Sequence edits in a minibinder against a DUF1579 domain-containing protein

The target, a DUF1579 domain-containing protein from Hyphomicrobiales, has the sequence: MKRLALLVPVIAMVTLTAQPSRANEGVFLRSLAGAWAGTGTVKVRTDARPIKVRCRFESTANTSSLDLNGKCTGLILISRAINSHLVSGGHSRYTGTYTGAGTGVAGLMGTRRGDAIYLEVRWAKNVNGDRSAQMILQKIGDDGLKLSTKDVDPKSGKLVTTSEINLRRSAPR

The starting design, a 66-residue minibinder, has the sequence: DDDYEVSEDELENMGDDEELIEFVEVAIKKEGYDEEFVEDLLEVLDYFGLNIEVAKAVIEKLKENQ

Modelled complex:
């Protein structure tokens, strides 16, 4: 004989835990706030050789959003400004915008799984419906952050990592 | 501060060969003639639609004068 009263508390506790997902996102986003510096590689095309870069980023967060803004410099003297804005939409879902030099404003959409936010990047002007890339923002411990992008190589049709930036916390400026 | 730096937007909008020549000269004077660096520099310039034949000519001339 099942006791309905014994099962109701378990079901109610499950429904109450759905609220912590938004609180968990705020905690996660605030854990990314601060100053970051590091190095990595970027490819200008999926079939190009990787170019070493140095990057600095500053991030700010509130309960539902993250701004991550910075600059990467490669070939000693060529720089790119990078600006991104992410907003949590509940259930670990994210939307946002990304702006790099010469690329216009791209849309971001994706989800967090564990310590990483997996994002699809889509350009606002999509005449063929297929201009997208993947971006991953991964927290590594308390002091590490890895930013990476993947794009489809048009010859092979396979995903190729086109950037990987390994950051550590730095002193605020 | 005397650090010469060019944004990707500035590269994309380089309008004449004089700007490109100056950029290439600064890059080579700072980094030298390492083959990998030169290949990467030319590939980036090509990606931004700049005249890589001018860039190659500048690099060759700089080598002759060293």

The site centres on the target's hydrophobic L75, I76, L77 and I78, flanked by the basic R45, R49, K71 and R80. Binder residues V6 and E8 form backbone hydrogen bonds with the target strand at L77 and S79. The binder's helix 2 covers I76 to I78, and its helix 3 meets L75 and the loop bearing R45 and R49.

All structures and effects described here come from computation, and none is an experimental measurement. Edited positions belong to the binder, and each mutant is compared with the parent sequence, the best design up to that point.

The first mutant carries L to G at position 11 and E to I at position 31, and it is a far poorer predicted binder. In the parent sequence, L11 in helix 1 rests against target I78, while E31 only grazes target I76. The mutant cannot be placed reliably on the target. Glycine removes a hydrophobic side chain and may loosen the helix, though its effect is not isolated.

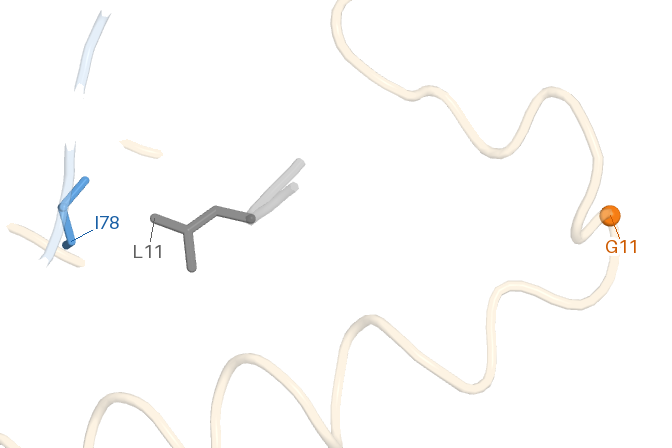
L to G at position 11 is laid onto the parent pose beside target I78, with the old side chain gray, the new residue orange and the target blue. These views use one predicted model apiece and draw its polar contacts as dashes; the discussion ignores those that don't recur across predictions.

With E to D at position 39, D to T at position 46 and Y to F at position 47, computed binding is essentially unchanged, and the parent sequence is retained. In helix 3, T46 gives up the salt bridge to target R45, while F47 lies against target V44 and R45 as tyrosine does. The bridge and the tyrosine hydroxyl both appear dispensable.

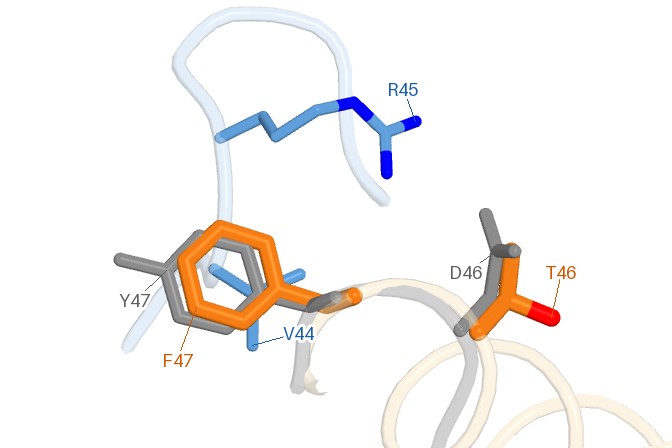
Y to F at position 47 and D to T at position 46 are shown with target V44 and R45.

Combining E to D at position 8 with V to L at position 26 weakens the modelled interaction. D8 keeps the backbone bond to target S79 and the salt bridge to target R80, and L26 still meets target L77. Contacts even form elsewhere, with target T73 and I76, so the contacts do not explain the decline.

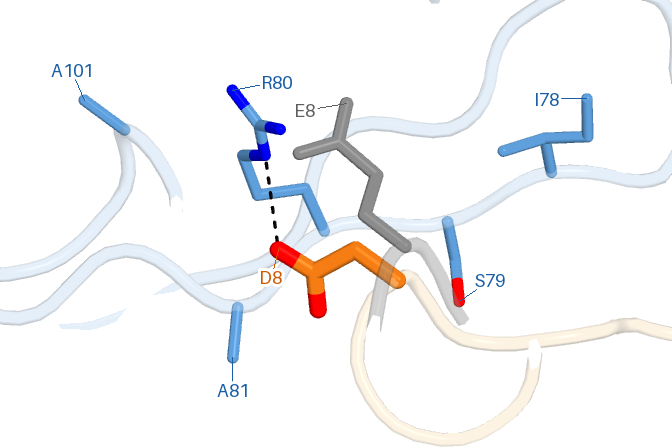
E to D at position 8 is shown with target I78, S79 and R80.

The next mutant has E to D at position 5, E to N at position 8 and K to R at position 30, and computed binding goes down sharply. The original glutamates pair with target K71 and R80, and K30 leans on target I76. No dependable bound arrangement emerges, possibly because shortening one acid and neutralising the other undermines both salt bridges.

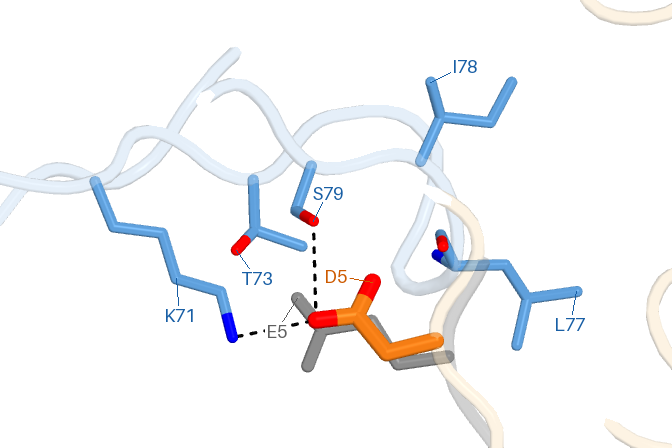
E to D at position 5 is shown with target K71, T73 and S79.

After V to T at position 6, E to D at position 8 and E to I at position 43, the modelled interface deteriorates. The backbone bonds at positions 6 and 8 survive. Isoleucine, however, cannot replace the salt bridge from E43 to target R45, and binder Y47 also loses its packing against that arginine, suggesting a looser hold on the target loop.

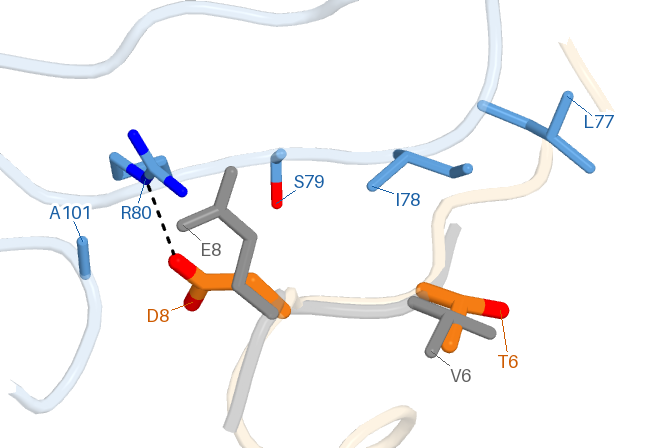
E to D at position 8 and V to T at position 6 are shown along target L77 to R80.

A mutant with Y to V at position 4, G to K at position 15 and E to G at position 18 is expected to be a weaker binder. Y4, in the binder's opening loop, covers target L77, which the smaller valine hardly reaches. Binder A27 also slips off that leucine. Positions 15 and 18 make no lasting target contact, although glycine could destabilise helix 2.

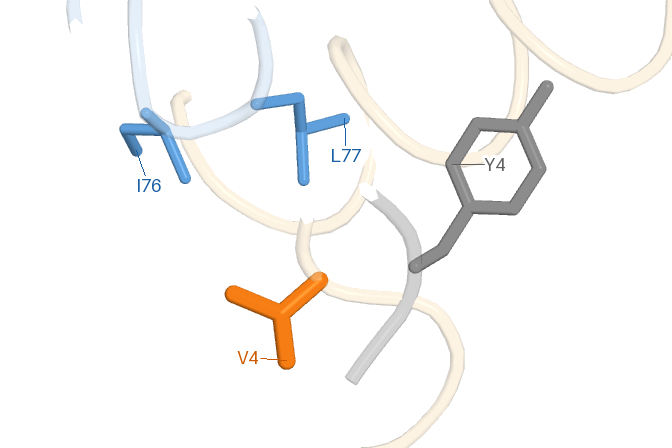
Y to V at position 4 is shown with target I76 and L77.

F to M at position 23 together with D to P at position 46 makes the modelled interaction much weaker. F23 ordinarily sits against target L77 and I78, and D46 pairs with target R45, but the mutant's placement is uncertain. Since an earlier mutant tolerates threonine at position 46, disruption of helix 3 by proline is a likelier contributor than the missing charge.

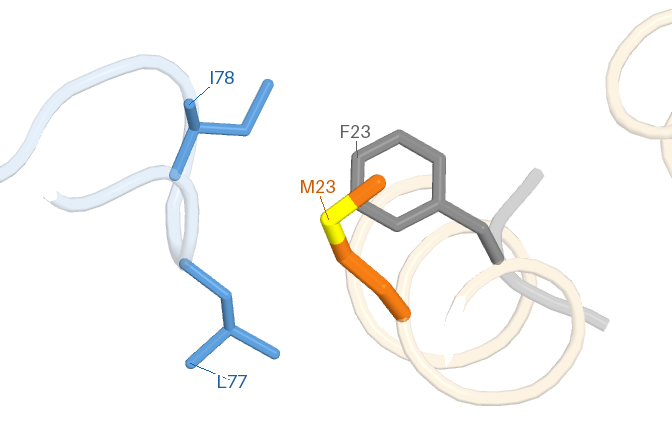
F to M at position 23 is shown with target L77 and I78.

The edits E to S at position 8, F to Y at position 23 and Y to E at position 47 give a much poorer predicted binder. No trustworthy complex is obtained. Serine removes the charge facing target R80, tyrosine brings a hydroxyl toward target L77 and I78, and glutamate replaces the ring on target V44 and R45. Any of these could contribute.

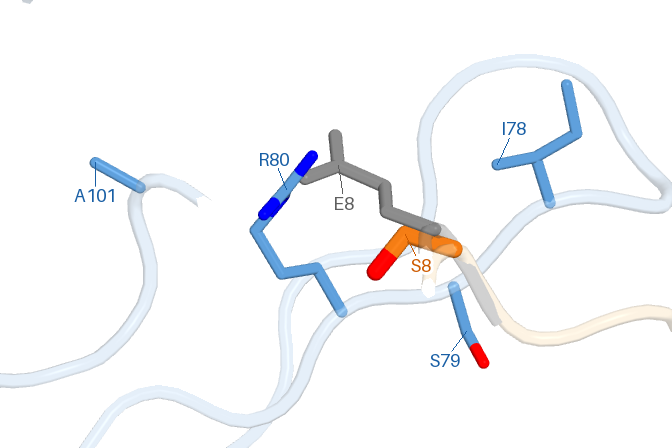
E to S at position 8 is shown with target I78, S79 and R80.

With F to H at position 37 and I to Q at position 52, computed binding falls steeply. F37 in helix 3 covers target L75, a surface probably less suited to polar histidine. I52 in helix 4 has no persistent target contact but may support the binder's fold. The mutant's position is too uncertain to assign new contacts.

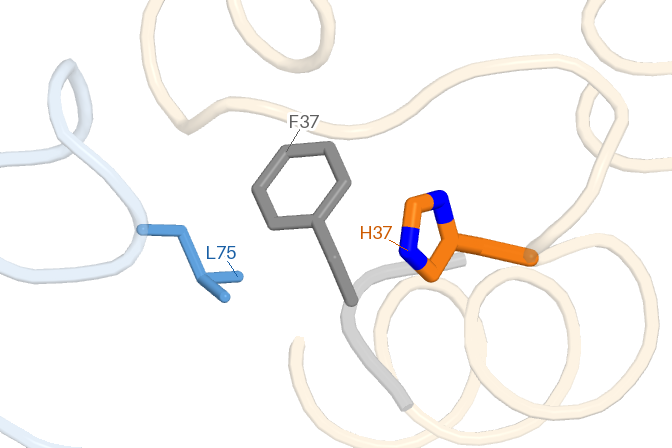
F to H at position 37 is laid onto the parent pose beside target L75.

The mutant bearing Y to V at position 4, K to R at position 29 and E to D at position 36 is a poorer predicted binder. D36 preserves the salt bridge to target R49, and position 29 stays out of steady contact. Valine again leaves little packing on target L77, which is the most visible candidate for the loss.

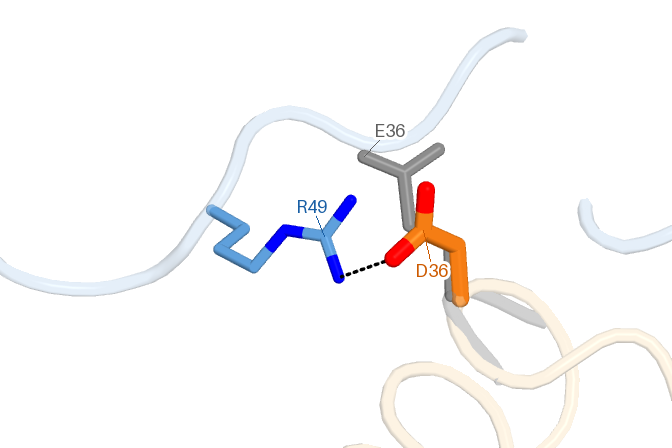
E to D at position 36 is shown with target R49.

When E to R at position 5, D to E at position 9 and K to F at position 30 are combined, the modelled interface deteriorates severely. E5 normally pairs with target K71 and hydrogen bonds to target S79, so arginine here may be repelled by the lysine. Phenylalanine also adds bulk near target I76. Without a reliable bound structure, both explanations remain tentative.

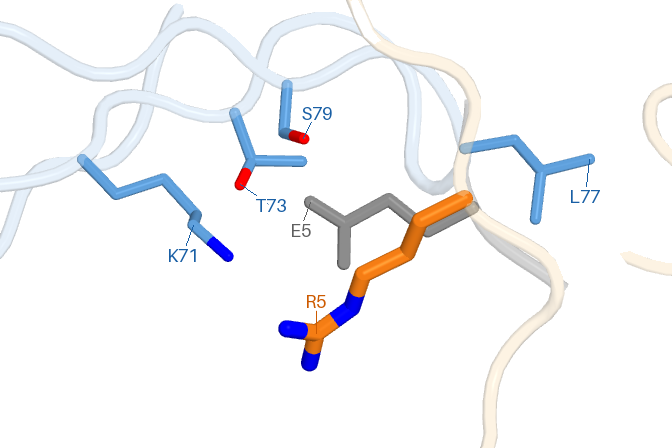
E to R at position 5 is shown with target K71, T73 and S79.

E to S at position 5, F to L at position 23 and D to W at position 40 are together expected to give a far weaker binder. The acids paired with target K71 and R49 at positions 5 and 40 disappear, as does the ring on target L77 and I78. Tryptophan may also crowd target I51, although the mutant has no well-defined placement.

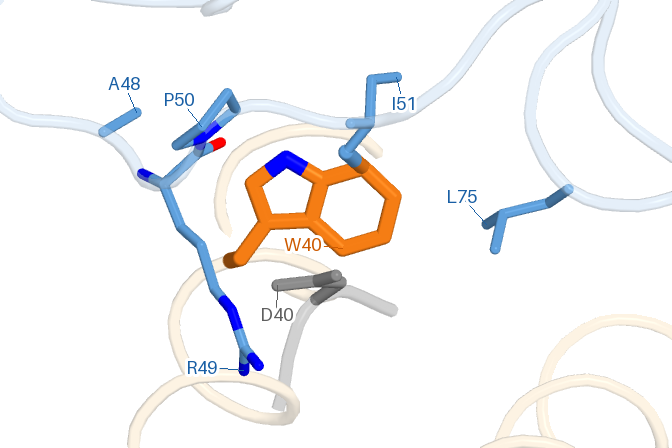
D to W at position 40 is shown with target R49, I51 and L75.

Computed binding goes down with Y to A at position 4 and D to S at position 40. Packing on target L77 is largely lost from both position 4 and binder A27. S40 gives up the salt bridge to target R49 and the contact with target I51, while binder E43 gains a hydrogen bond to the R49 backbone. The two edits' effects cannot be separated here.

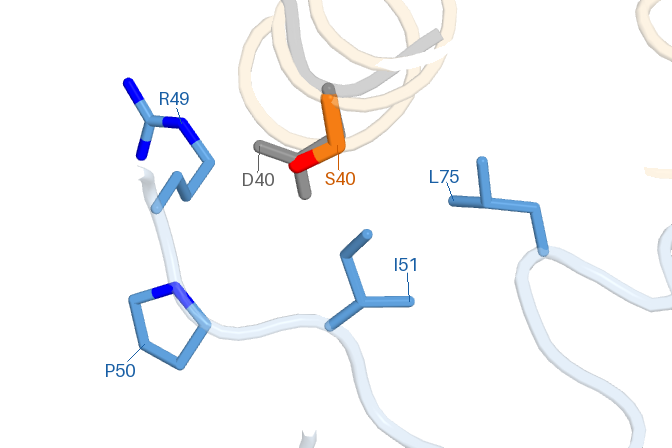
D to S at position 40 is shown with target R49, P50, I51 and L75.

With F to V at position 23 and V to I at position 26, the modelled interaction gets stronger, and this mutant becomes the parent sequence. V23 only brushes target L77, whereas phenylalanine covers both L77 and I78. I26 stays on L77, and binder V6 now packs against both target residues. Removing the ring while enlarging its helix 2 neighbour may allow a closer fit, but neither edit is tested alone.

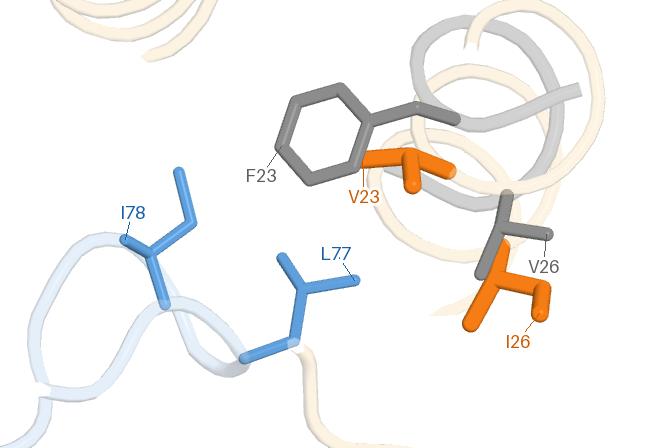
F to V at position 23 and V to I at position 26 are shown with target L77 and I78.

Adding G to R at position 15 and A to S at position 27 to the new parent sequence yields a poorer predicted binder. Position 15 still has no stable target contact. A27 sits against target L77, whereas serine scarcely meets it, perhaps because a hydroxyl is poorly accommodated beside leucine.

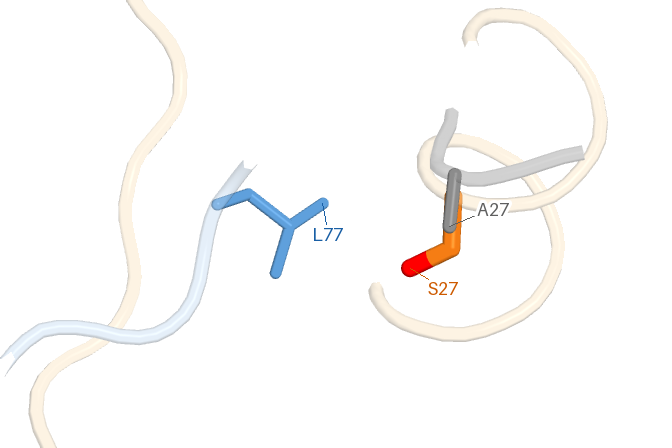
A to S at position 27 is shown with target L77.

For Y to A at position 4, A to S at position 27 and E to D at position 36, the modelled interface deteriorates greatly. Positions 4 and 27 both lose most of their contact with target L77, and binder V6 no longer packs against target L77 and I78. D36 retains the salt bridge to target R49, so erosion of the hydrophobic cluster seems the likelier cause.

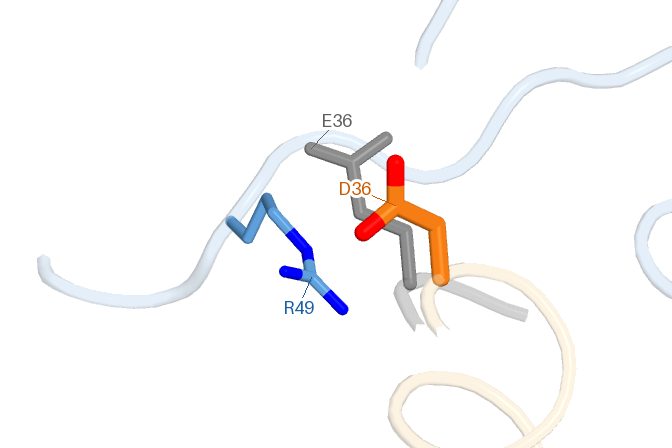
E to D at position 36 is shown beside target R49.

Pairing A to S at position 27 with K to R at position 30 makes the modelled interaction far weaker. R30 lies on target I76 as lysine does, but S27 makes only glancing contact with target L77, and binder Y4 loses its packing there too. The pattern again suggests that L77 needs close nonpolar neighbours.

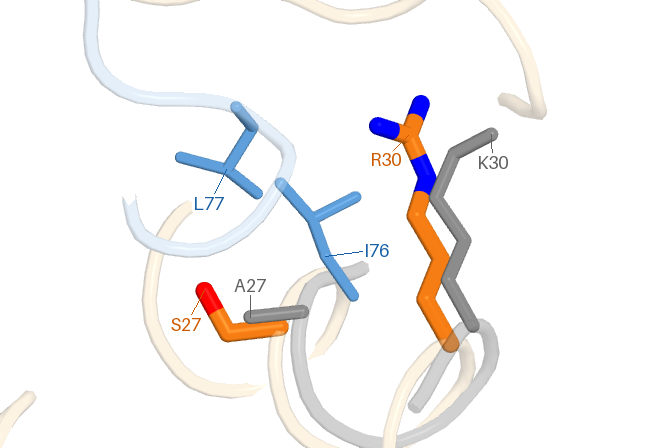
K to R at position 30 and A to S at position 27 are shown with target I76 and L77.

The mutant with E to R at position 12, E to L at position 39 and D to S at position 40 is a better predicted binder, and its edits are kept. Where E12 hardly reaches target G102, R12 rests on it and hydrogen bonds to the backbone of target A101. E39 and D40 both form salt bridges with target R49 in the current parent sequence. L39 instead packs against that arginine, and S40 only skims it.

Binder E43 gains contact with target A48 and a hydrogen bond to the R49 backbone, and binder F37 extends to target I76. The E43 bond appears in both mutants containing S40, so serine may make room for it. The earlier of those has lower computed binding, however, so the gain cannot be assigned to serine alone.

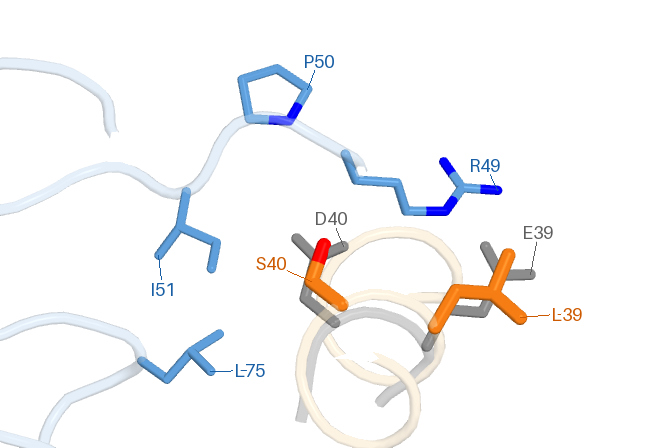
D to S at position 40 and E to L at position 39 are shown with target R49, P50, I51 and L75.

The best design overall carries R12, V23, I26, L39 and S40 and is expected to be a far stronger binder than the starting design. Its modelled interface is confidently placed, and its sequence is: DDDYEVSEDELRNMGDDEELIEVVEIAIKKEGYDEEFVLSLLEVLDYFGLNIEVAKAVIEKLKENQ

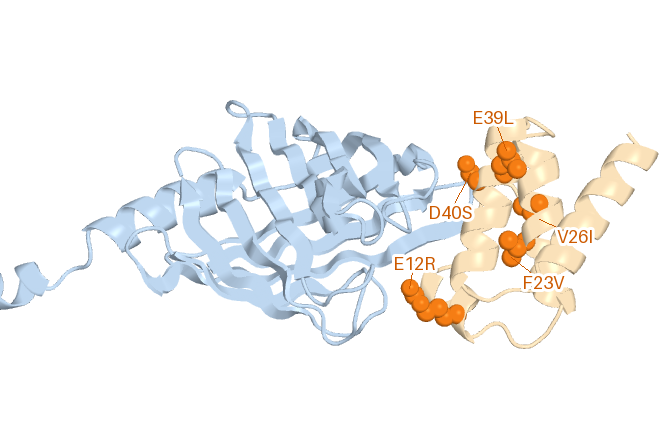
The final complex is shown with the target pale blue, the binder pale orange and the side chains that differ from the start as orange spheres.

The predictions favor a binder that pairs with the target strand through the backbone of positions 6 and 8 and surrounds target L75 to I78 with well-fitted nonpolar groups. On the binder, these are aromatic Y4 and F37, aliphatic V6, L11, I26 and V44, the small A27 and the long side chain of K30. Fit appears to matter more than size, since valine at position 23 with isoleucine at position 26 is preferred to the original pair.

Around this core, the predictions favor glutamates at binder positions 5, 8 and 43, facing target K71, R80 and R45 respectively, and an aromatic ring at position 47. They also favor the combination of arginine at position 12, reaching the target backbone, with leucine at position 39 and serine at position 40 beside target R49, so not every target charge needs a salt bridge.

Edits to avoid, all judged from mutants with several changes, include shrinking position 4, making position 27 or 37 polar, shortening or removing the acids at positions 5 and 8, and placing glycine or proline within the helices.